# Fitting an antibody around an arginine

An arginine on a strand of the target, Cyclic nucleotide-binding domain-containing protein, offers a binder two things: a positive tip to pair with and a long stalk to lean against. Here an antibody Fv is mutated around that site, each round starting from the running best. All structures and outcomes below are computed predictions, plausible but untested by experiment.

Target: MEPISLTTALASFSERWSPRIVTAVNDYDVRVAKVEGEHVWHVHDHTDEFFLVLSGELRIGLRGPSGERTVVLPRGSVFTVPRGTEHKPYAPVPTEILLFEPTGTLTVGDRHDPVPDHVDATTGHTLA

Starting antibody: VH: QVQLQQSGAELMNPGASVKISCKSTGYNFGLSVFEWVKQRPGHGLEWMGEILLNVGSVNHNEKFKGKAIFTADASSNTAYMELSSLTSEDSAVYYCARTDFDDDDLEQYWGQGTLVTVSA VL: DVLMTQTPLSLPVSLGDQASISCRSSQTFSYSDGNSYFEWYLQKPGQSPKLLIYKGSELYSGVPDRVSGSGSGTDFTLKISRVEAEDLGVYYCFQRADEKFTFGGGTKLEIK

The predicted pose of the binder on its target:
Amino acid sequence: MEPISLTTALASFSERWSPRIVTAVNDYDVRVAKVEGEHVWHVHDHTDEFFLVLSGELRIGLRGPSGERTVVLPRGSVFTVPRGTEHKPYAPVPTEILLFEPTGTLTVGDRHDPVPDHVDATTGHTLA
Amino acid sequence: QVQLQQSGAELMNPGASVKISCKSTGYNFGLSVFEWVKQRPGHGLEWMGEILLNVGSVNHNEKFKGKAIFTADASSNTAYMELSSLTSEDSAVYYCARTDFDDDDLEQYWGQGTLVTVSA
Amino acid sequence: DVLMTQTPLSLPVSLGDQASISCRSSQTFSYSDGNSYFEWYLQKPGQSPKLLIYKGSELYSGVPDRVSGSGSGTDFTLKISRVEAEDLGVYYCFQRADEKFTFGGGTKLEIK
């Protein structure tokens, strides 16, 4: 197994909000994505979602019983959205992220708002 | 069980700065939000802003931007609010509250309030 | 800016009466989850505020069920079916919408 350069993997595609699976660890995927603008409000009922910001700035809207909050993730930050927490990732600038979540996890979760055209509702793509 | 303890009353001169602490017991492995509320004598409640403890993300009421700075020390479960350039308008009781923000459960705890008095 | 208007400013009652307090927001915010993030608080003299209702109508733990919240959009109501002495104090509505969290001006529930 050759090491996978995240720089090379990220350079290999241009689609936003369309994660690529770079490797697997047990029954989890390590995914990378290019993001800018808004994702969609969604929930993963049974899985936590891990974010690492490789470049740019990610913001994550969170909804709970006391309203909405925004978590700001600068480059090098990590954050785990707990299962059952409704959230919406947002990137005010071009941003590259790494995700770590169970294989087969849908990008828009188990429950979500209507998916806008710029958001790829996928369980992840292989690197070509 | 969870208790919030705020720092004691402060008597301040105009133009000075004061830093109020709000120490919480009890861990929450989800999100904890510390909110700050101002109440001038004889007046209603005014939401000032909040900080997410383990992340440090801040949301301000625009009215208090530049007046109040929110910080936190996750290792001690303590949130802080610093008020600068004090005037008589800043004389108030300041409350902190911790809201544990996860799934569908809501838990909210209030500090006892900190009286700040700015001399004339 | 969001304006929260509470009515009445003062509500004199007798113990056992029903009480009703209204709160109106100058703006609505659309949420895809269908929730209204309105809260109601009670503050007794010399005490910190205490949460009663969240999400417009959800009863906070430990609050007696004679207290209820209702409403949607811009108009919210708090009701107390049978006022007891422990219900006296100042009631505040609170909106949690779009980073502009705002308290209403308060309603004093007091004995006639």
């Amino acid at each position: 197994m050759e090491p996978i350069s995240l720089t090379t993997a990220l350079a290999s595609f241009s689609e936003r909000w369309s994660p690529r699976i770079v490797t697997a660890v047990n029954d989890y995927d390590v995914r990378v994505a290019k993001v800018e603008g808004e994702h969609v409000w969604h929930v993963h009922d049974h899985t936590d979602e891990f974010f690492l910001v490789l470049s740019g700035e990610l913001r994550i809207g969170l909804r709970g019983p006391s309203g909405e909050r925004t978590v700001v993730l600068p480059r090098g930050s990590v954050f785990t959205v707990p299962r059952g927490t409704e959230h919406k990732p947002y990137a005010p600038v071009p941003t590259e992220i790494l995700l770590f979540e169970p294989t087969g996890t849908l990008t828009v979760g188990d429950r979500h708002d209507p998916v806008p055209d710029h958001v790829d509702a996928t369980t992840g793509h292989t690197l070509a | 069980q969870v208790q919030l303890q705020q720092s004691g009353a402060e008597l301040m001169n105009p133009g000075a700065s004061v830093k109020i602490s709000c120490k919480s017991t009890g861990y929450n492995f989800g999100l904890s939000v510390f909110e700050w509320v101002k109440q001038r004598p004889g007046h209603g409640l005014e939401w000032m802003g909040e900080i997410l403890l383990n992340v440090g993300s801040v949301n301000h009421n625009e009215k208090f931007k530049g007046k109040a700075i929110f910080t936190a020390d996750a290792s001690s479960n303590t949130a802080y609010m610093e008020l600068s350039s004090l005037t008589s308008e800043d004389s108030a009781v300041y409350y902190c509250a911790r809201t544990d923000f996860d799934d569908d459960d809501l838990e909210q705890y209030w500090g006892q309030g900190t009286l700040v008095t700015v001399s004339a | 800016d969001v304006l929260m208007t509470q009515t009445p400013l003062s509500l004199p009652v007798s113990l056992g009466d029903q009480a009703s307090i209204s709160c109106r927001s100058s703006q609505t915010f659309s949420y895809s989850d269908g929730n209204s993030y309105f809260e109601w608080y009670l503050q007794k003299p010399g005490q910190s505020p205490k949460l009663l209702i969240y999400k417009g109508s959800e009863l906070y733990s430990g609050v007696p069920d004679r207290v209820s919240g209702s409403g949607s959009g811009t108009d919210f109501t708090l009701k107390i079916s049978r006022v007891e002495a422990e219900d006296l104090g100042v009631y505040y509505c609170f909106q949690r919408a779009d980073e502009k969290f705002t308290f209403g001006g308060g309603t004093k529930l007091e004995i006639k």

Numbering is sequential along each chain, without an antibody scheme. Antibody residues are marked heavy or light; all others are the target's.

At the start, target Arg69 forms salt bridges with heavy Glu35 and heavy Glu50. The preceding loop, Gly64 to Gly67, meets CDR-H3 and the light chain, while hydrophobic Leu62, Val71 and Phe79 face the heavy chain.

## Round 1: heavy p.Thr99Val

Heavy Thr99, in CDR-H3, only grazes Ser66. Swapping it for valine leaves the antibody a stronger predicted binder, and this becomes the running best.

Valine has a methyl where threonine has a hydroxyl, but it touches Ser66 just as lightly, so the contacts do not explain the gain.

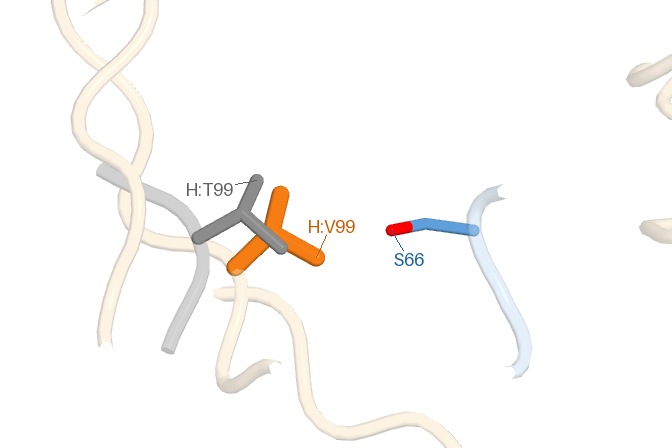
Heavy p.Thr99Val beside Ser66, with the old side chain in gray, the new in orange and target residues in blue. The close-ups each come from a single predicted structure, whose polar contacts are dashed; the text goes by what most predictions agree on, which may be fewer bonds.

## Round 2: heavy p.Val33Ser + heavy p.Phe101Val

Heavy Val33 in CDR-H1 brushes Arg69, while heavy Phe101 in CDR-H3 lies against Leu62, Arg63, Gly64 and Arg69. Consider shrinking both, which greatly worsens predicted binding.

No reliable pose emerges. Losing the broad aromatic ring is a likely cause, though the two mutations are not tested separately.

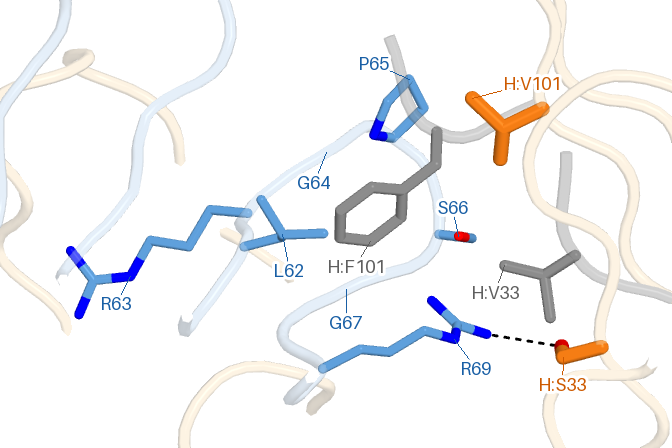
Heavy p.Val33Ser + heavy p.Phe101Val, with target Leu62 through Gly67 and Arg69.

## Round 3: heavy p.Leu52Lys + light p.Tyr31Ala + light p.Tyr37Ser

Heavy Leu52 in CDR-H2 now skims Leu62 and Val71. In CDR-L1, light Tyr31 rests on Glu68, and light Tyr37 on Pro65 and Gly67. In this mutant, predicted binding is sharply diminished.

The antibody cannot be placed with confidence. A charge beside hydrophobic residues could be responsible, as could the removal of either ring.

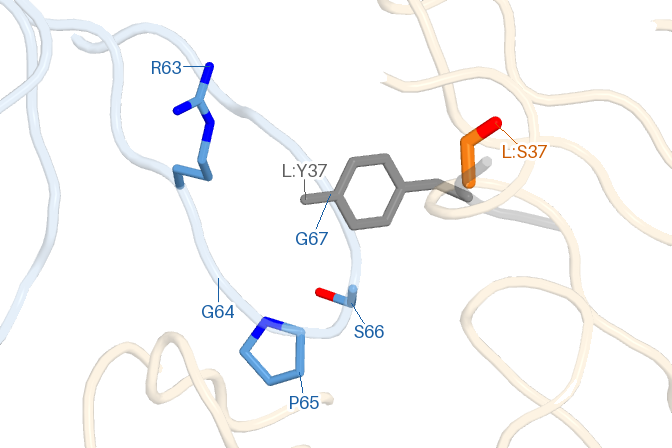
Light p.Tyr37Ser overlaid on the earlier pose, beside target Arg63 through Gly67.

## Round 4: heavy p.Leu52Arg + light p.Lys55Arg

Heavy Leu52 sits at the edge of Leu62 and Val71, and light Lys55 in CDR-L2 leans on Pro65. Two arginines leave the antibody a far weaker predicted binder.

The pose is again uncertain. Together with round 3, this suggests that positive charge suits heavy 52 poorly, so near hydrophobic residues and Arg69, although neither round isolates it.

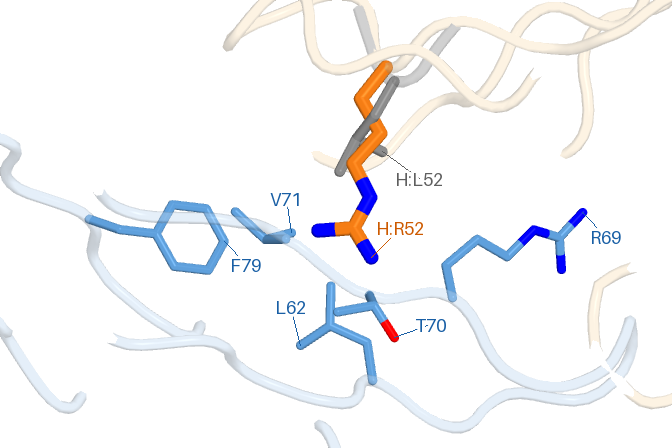
Heavy p.Leu52Arg overlaid on the earlier pose, among target Leu62, Arg69, Val71 and Phe79.

## Round 5: heavy p.Leu52Phe + light p.Glu99Tyr

Heavy Leu52 hardly reaches Leu62 and Val71, and light Glu99 in CDR-L3 has no lasting target contact. Consider making both aromatic, which improves predicted binding and gives a new running best.

Heavy Phe52 covers Leu62, Arg69, Thr70 and Val71. Light Tyr99 lies along Arg69 and hydrogen-bonds to the Thr70 backbone. Heavy Ser57 and heavy Asn59 gain bonds to the backbone of Val72 and Thr70 respectively, while some packing elsewhere is lost. The rings probably fill space along the strand, but their shares of the gain are unknown.

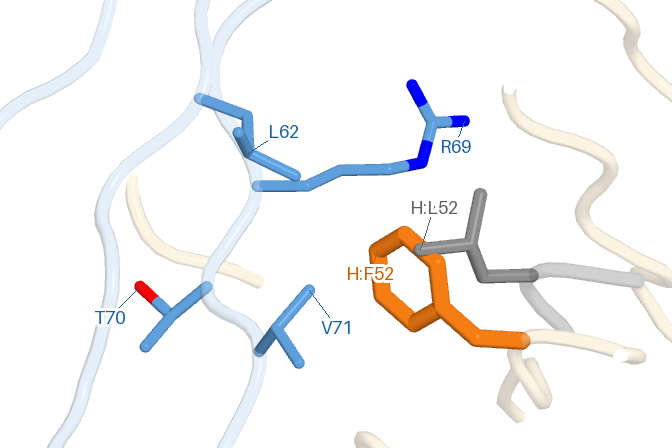
Heavy p.Leu52Phe with target Leu62, Arg69, Thr70 and Val71.

## Round 6: light p.Tyr99Phe

Light Tyr99 touches Arg69 and bonds to the Thr70 backbone; phenylalanine removes only its hydroxyl. The mutant's computed binding is diminished, so tyrosine stays.

The ring now meets Glu68 and Arg69, but its bond to Thr70 is gone, as is the one from heavy Asn59. The hydroxyl appears to help hold the antibody against the strand.

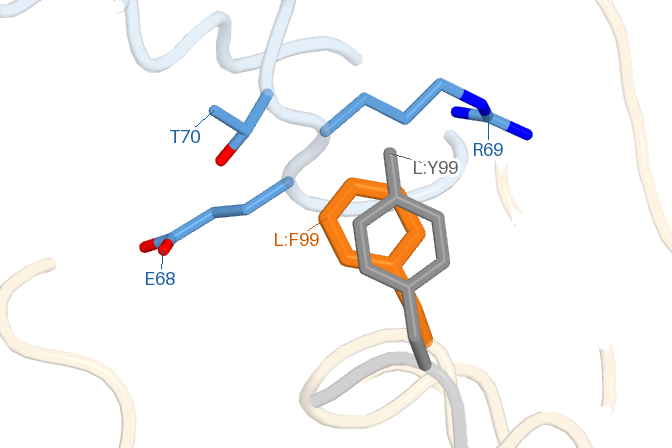
Light p.Tyr99Phe with target Glu68, Arg69 and Thr70.

## Round 7: heavy p.Phe101Tyr + light p.Tyr37Asp + light p.Phe101Leu

Heavy Phe101 presses on Arg69, light Tyr37 spans Pro65 to Gly67, and light Phe101 in CDR-L3 grazes Glu68. Changing all three leaves a much weaker binder in the prediction.

There is no dependable pose to inspect. Trading a ring on the loop for a short, charged aspartate is one plausible cost.

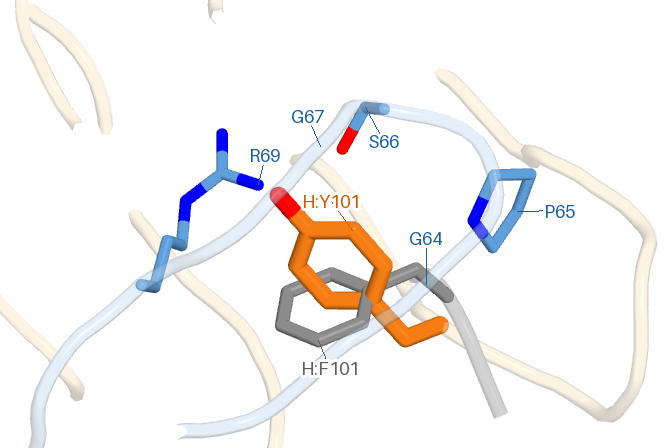
Heavy p.Phe101Tyr overlaid on the earlier pose, near target Gly64 through Gly67 and Arg69.

## Round 8: heavy p.Glu50Asp + heavy p.Phe101Gln + light p.Tyr37Ile

Heavy Glu50 in CDR-H2 both lies against Arg69 and pairs with its charge. Heavy Phe101 also touches Arg69, and light Tyr37 covers Pro65 to Gly67. Consider this trio of mutations, which worsens modelled binding.

Heavy Asp50 keeps the salt bridge but loses the packing, heavy Gln101 meets Gly64 and Pro65 and hydrogen-bonds to Ser66, and light Ile37 makes no consistent contact. The new polar bonds seem not to repay the lost packing.

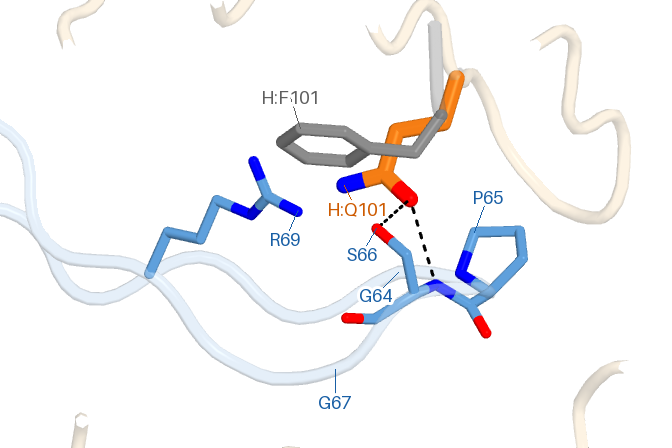
Heavy p.Phe101Gln with target Gly64 through Gly67 and Arg69.

## Round 9: heavy p.Val33Pro + light p.Glu39Arg + light p.Tyr99Leu

Heavy Val33 and light Tyr99 both touch Arg69, the latter also bonding to Thr70, and light Glu39 in CDR-L1 brushes Ser66. For this mutant, expected binding is greatly diminished.

The antibody docks differently. Heavy Pro33 has no stable contact, light Arg39 bonds to the Ser66 backbone, and light Leu99 meets Trp41, Gly61, Glu68 and Tyr90. The mutations may together disrupt the pocket around Arg69.

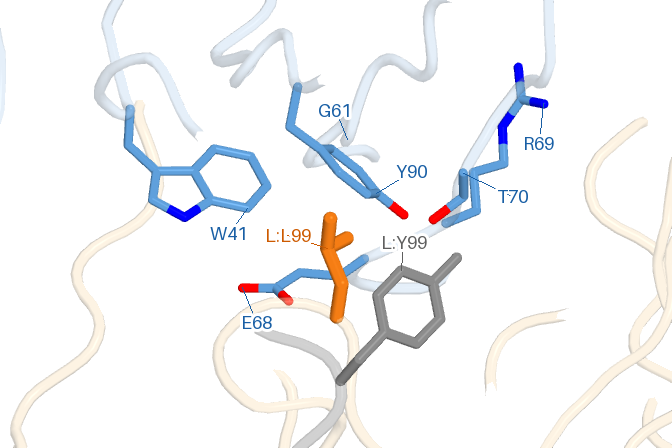
Light p.Tyr99Leu with target Trp41, Gly61, Glu68 and Tyr90, the old antibody overlaid on the new pose.

## Round 10: heavy p.Asp104Ser

Heavy Asp104 in CDR-H3 makes glancing contact with Pro65. Serine leaves the antibody about as good a predicted binder, and it is not carried forward.

The contact stays marginal, suggesting that the charge matters little in this design.

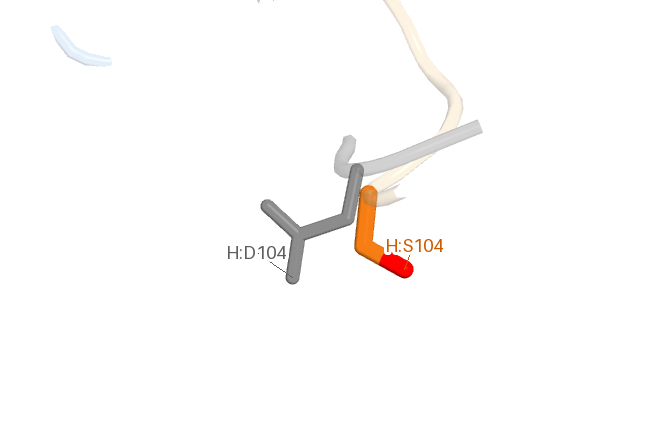
Heavy p.Asp104Ser, with no target residue near enough to draw.

## Round 11: heavy p.Ser57Lys + light p.Tyr37Gln

Heavy Ser57 in CDR-H2 touches Val71 and bonds to the Val72 backbone, while light Tyr37 lies across Pro65 to Gly67. Consider replacing both, which makes predicted binding far worse.

Heavy Lys57 loses hold of the strand, and light Gln37 offers just a bond to the Gly67 backbone. Packing on Arg69, Val71 and Phe79 also thins elsewhere, apparently outweighing a new salt bridge from heavy Asp103 to Arg111.

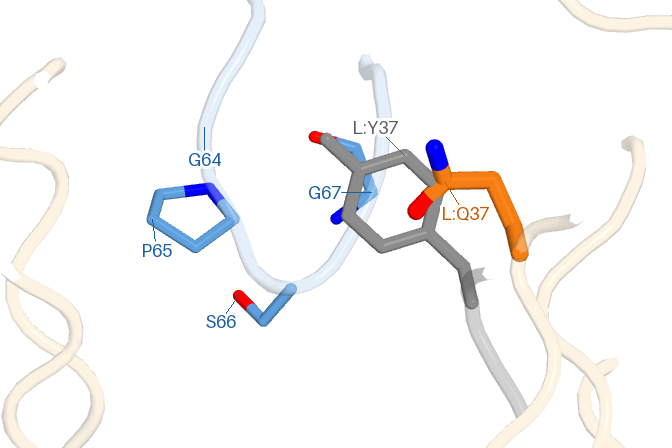
Light p.Tyr37Gln with target Gly64 through Gly67.

## Round 12: heavy p.Glu35Val + light p.Asp33Glu

Heavy Glu35 in CDR-H1 forms a salt bridge with Arg69. Light Asp33 in CDR-L1 touches Arg63, near the similarly charged Glu68. The double mutant's modelled binding is severely diminished.

No convincing pose is found. Valine cannot balance Arg69's charge, and the longer glutamate may add repulsion; either could contribute.

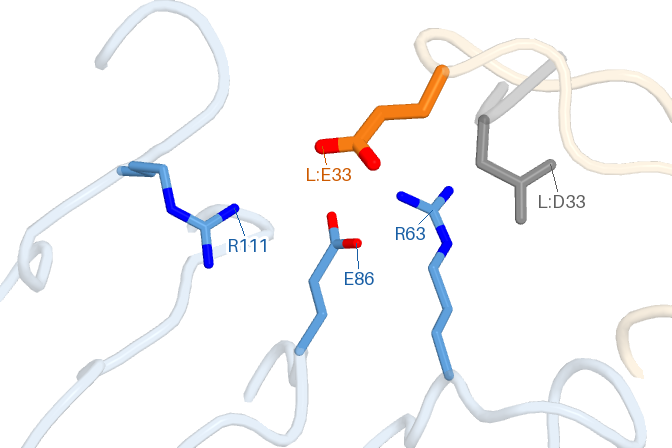
Light p.Asp33Glu with target Arg63, Glu86 and Arg111.

## Round 13: light p.Lys55Val

Light Lys55 rests on Pro65. Valine leaves a roughly equal predicted binder, so the running best keeps lysine.

Valine also rests on Pro65, which implies that this contact relies on hydrocarbon more than on charge.

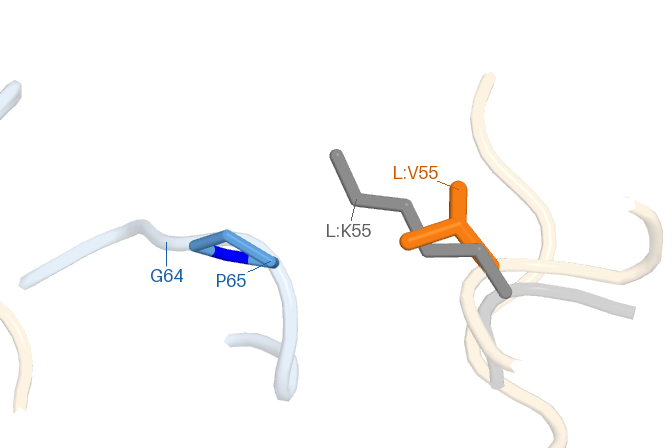
Light p.Lys55Val with target Gly64 and Pro65.

## Round 14: heavy p.Phe101Leu + light p.Tyr54Leu + light p.Tyr99Phe

Heavy Phe101 touches Arg69, the framework residue light Tyr54 meets Pro65, and light Tyr99 engages Arg69 and Thr70. Consider mutating all three, which greatly worsens computed binding.

The pose is unresolved. Round 6 shows a cost for losing the hydroxyl alone, and removing two rings probably adds to it.

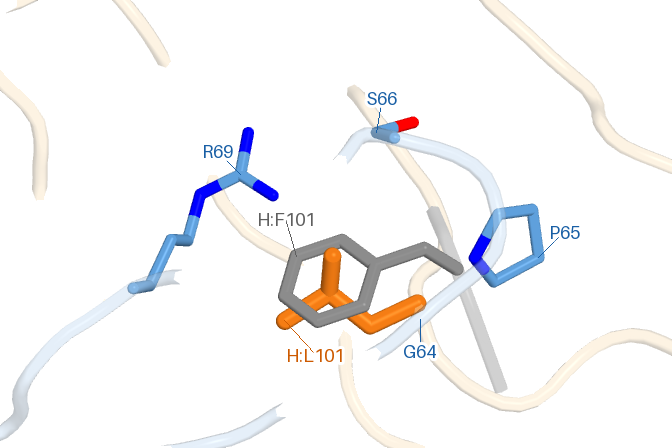
Heavy p.Phe101Leu with target Gly64, Pro65, Ser66 and Arg69.

## Round 15: heavy p.Leu31Tyr + heavy p.Asp105Pro + light p.Asp98Asn

Heavy Leu31 in CDR-H1 contacts Leu62, Phe79 and Pro82. Heavy Asp105 in CDR-H3 skims Pro65, and light Asp98 in CDR-L3 has no regular target partner. This mutant's predicted binding is enhanced, and it becomes the running best.

Heavy Tyr31 keeps only Pro82, heavy Pro105 has no lasting contact, and light Asn98 brushes Glu68. Elsewhere, heavy Phe101 trades Arg69 for Phe79, heavy Val99 settles on Ser66, heavy Ser57 on Val72, and heavy Glu35 loses its salt bridge. The benefit may be indirect, from a stiffer CDR-H3 or less negative charge, and no single mutation can claim it.

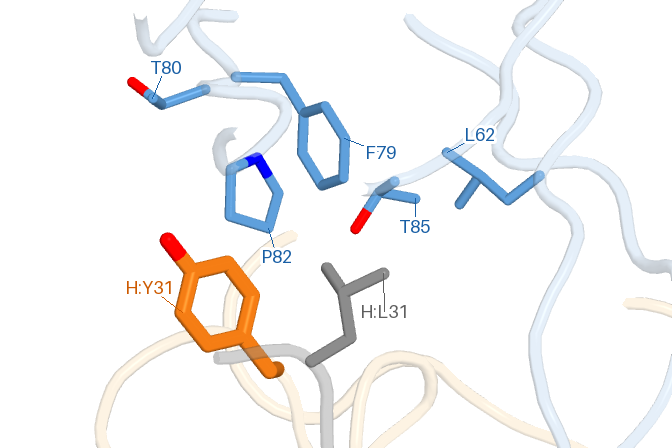
Heavy p.Leu31Tyr with target Leu62, Phe79 and Pro82.

## Round 16: heavy p.Asp104Ser + light p.Asp33Asn

Heavy Asp104 now sits against Pro65, and light Asp33 lies near the negative Glu86. Neutralizing both leaves the antibody a weaker predicted binder, so neither mutation is kept.

Heavy Ser104 lets go of Pro65, and light Asn33 touches Arg63. The heavy Glu35 salt bridge returns, but contacts with Ser66, Val72 and Pro82 are lost, which may explain the drop. The serine's neutral result in round 10 comes from a different background, so the asparagine cannot be singled out.

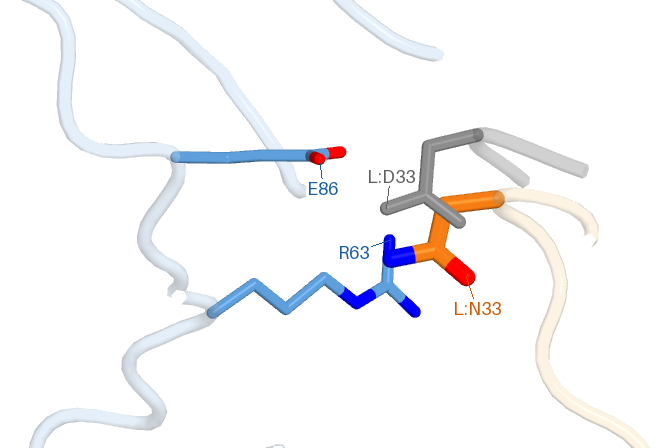
Light p.Asp33Asn with target Arg63 and Glu86.

## What the target wants

The overall best is the round 15 design, carrying heavy p.Leu31Tyr + p.Leu52Phe + p.Thr99Val + p.Asp105Pro and light p.Asp98Asn + p.Glu99Tyr. It is predicted to bind far better than the start, with moderate confidence in its interface.

Final antibody: VH: QVQLQQSGAELMNPGASVKISCKSTGYNFGYSVFEWVKQRPGHGLEWMGEIFLNVGSVNHNEKFKGKAIFTADASSNTAYMELSSLTSEDSAVYYCARVDFDDDPLEQYWGQGTLVTVSA VL: DVLMTQTPLSLPVSLGDQASISCRSSQTFSYSDGNSYFEWYLQKPGQSPKLLIYKGSELYSGVPDRVSGSGSGTDFTLKISRVEAEDLGVYYCFQRANYKFTFGGGTKLEIK

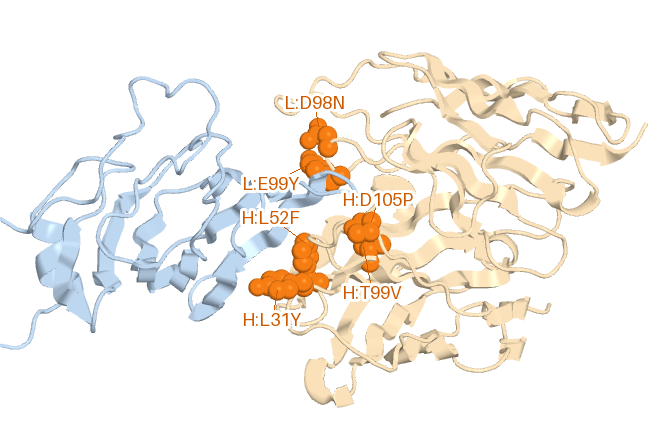
The final complex, with the target pale blue, the antibody pale orange and the changed side chains as orange spheres.

The predictions favor surrounding Arg69 with an acid at heavy 50 and nonpolar surfaces at heavy 33, heavy 52 and light 101. Along the strand, they favor a ring at heavy 52 and small polar residues at heavy 57 and heavy 59 that bond to the target's backbone. Tyrosine beats phenylalanine at light 99, although in the final model its only listed contact is a backbone bond to Glu68.

They also favor keeping heavy Phe101, which ends up on Leu62, Phe79 and Pro82, and light Tyr31, Tyr37 and Tyr54 around the loop. Light 55 tolerates valine, and heavy 104 tolerates serine while its contact is marginal.

The changes to avoid, all inferred from combined mutations, are stripping those rings, putting positive charge at heavy 52 or heavy 57, and removing or shortening the acids near Arg69.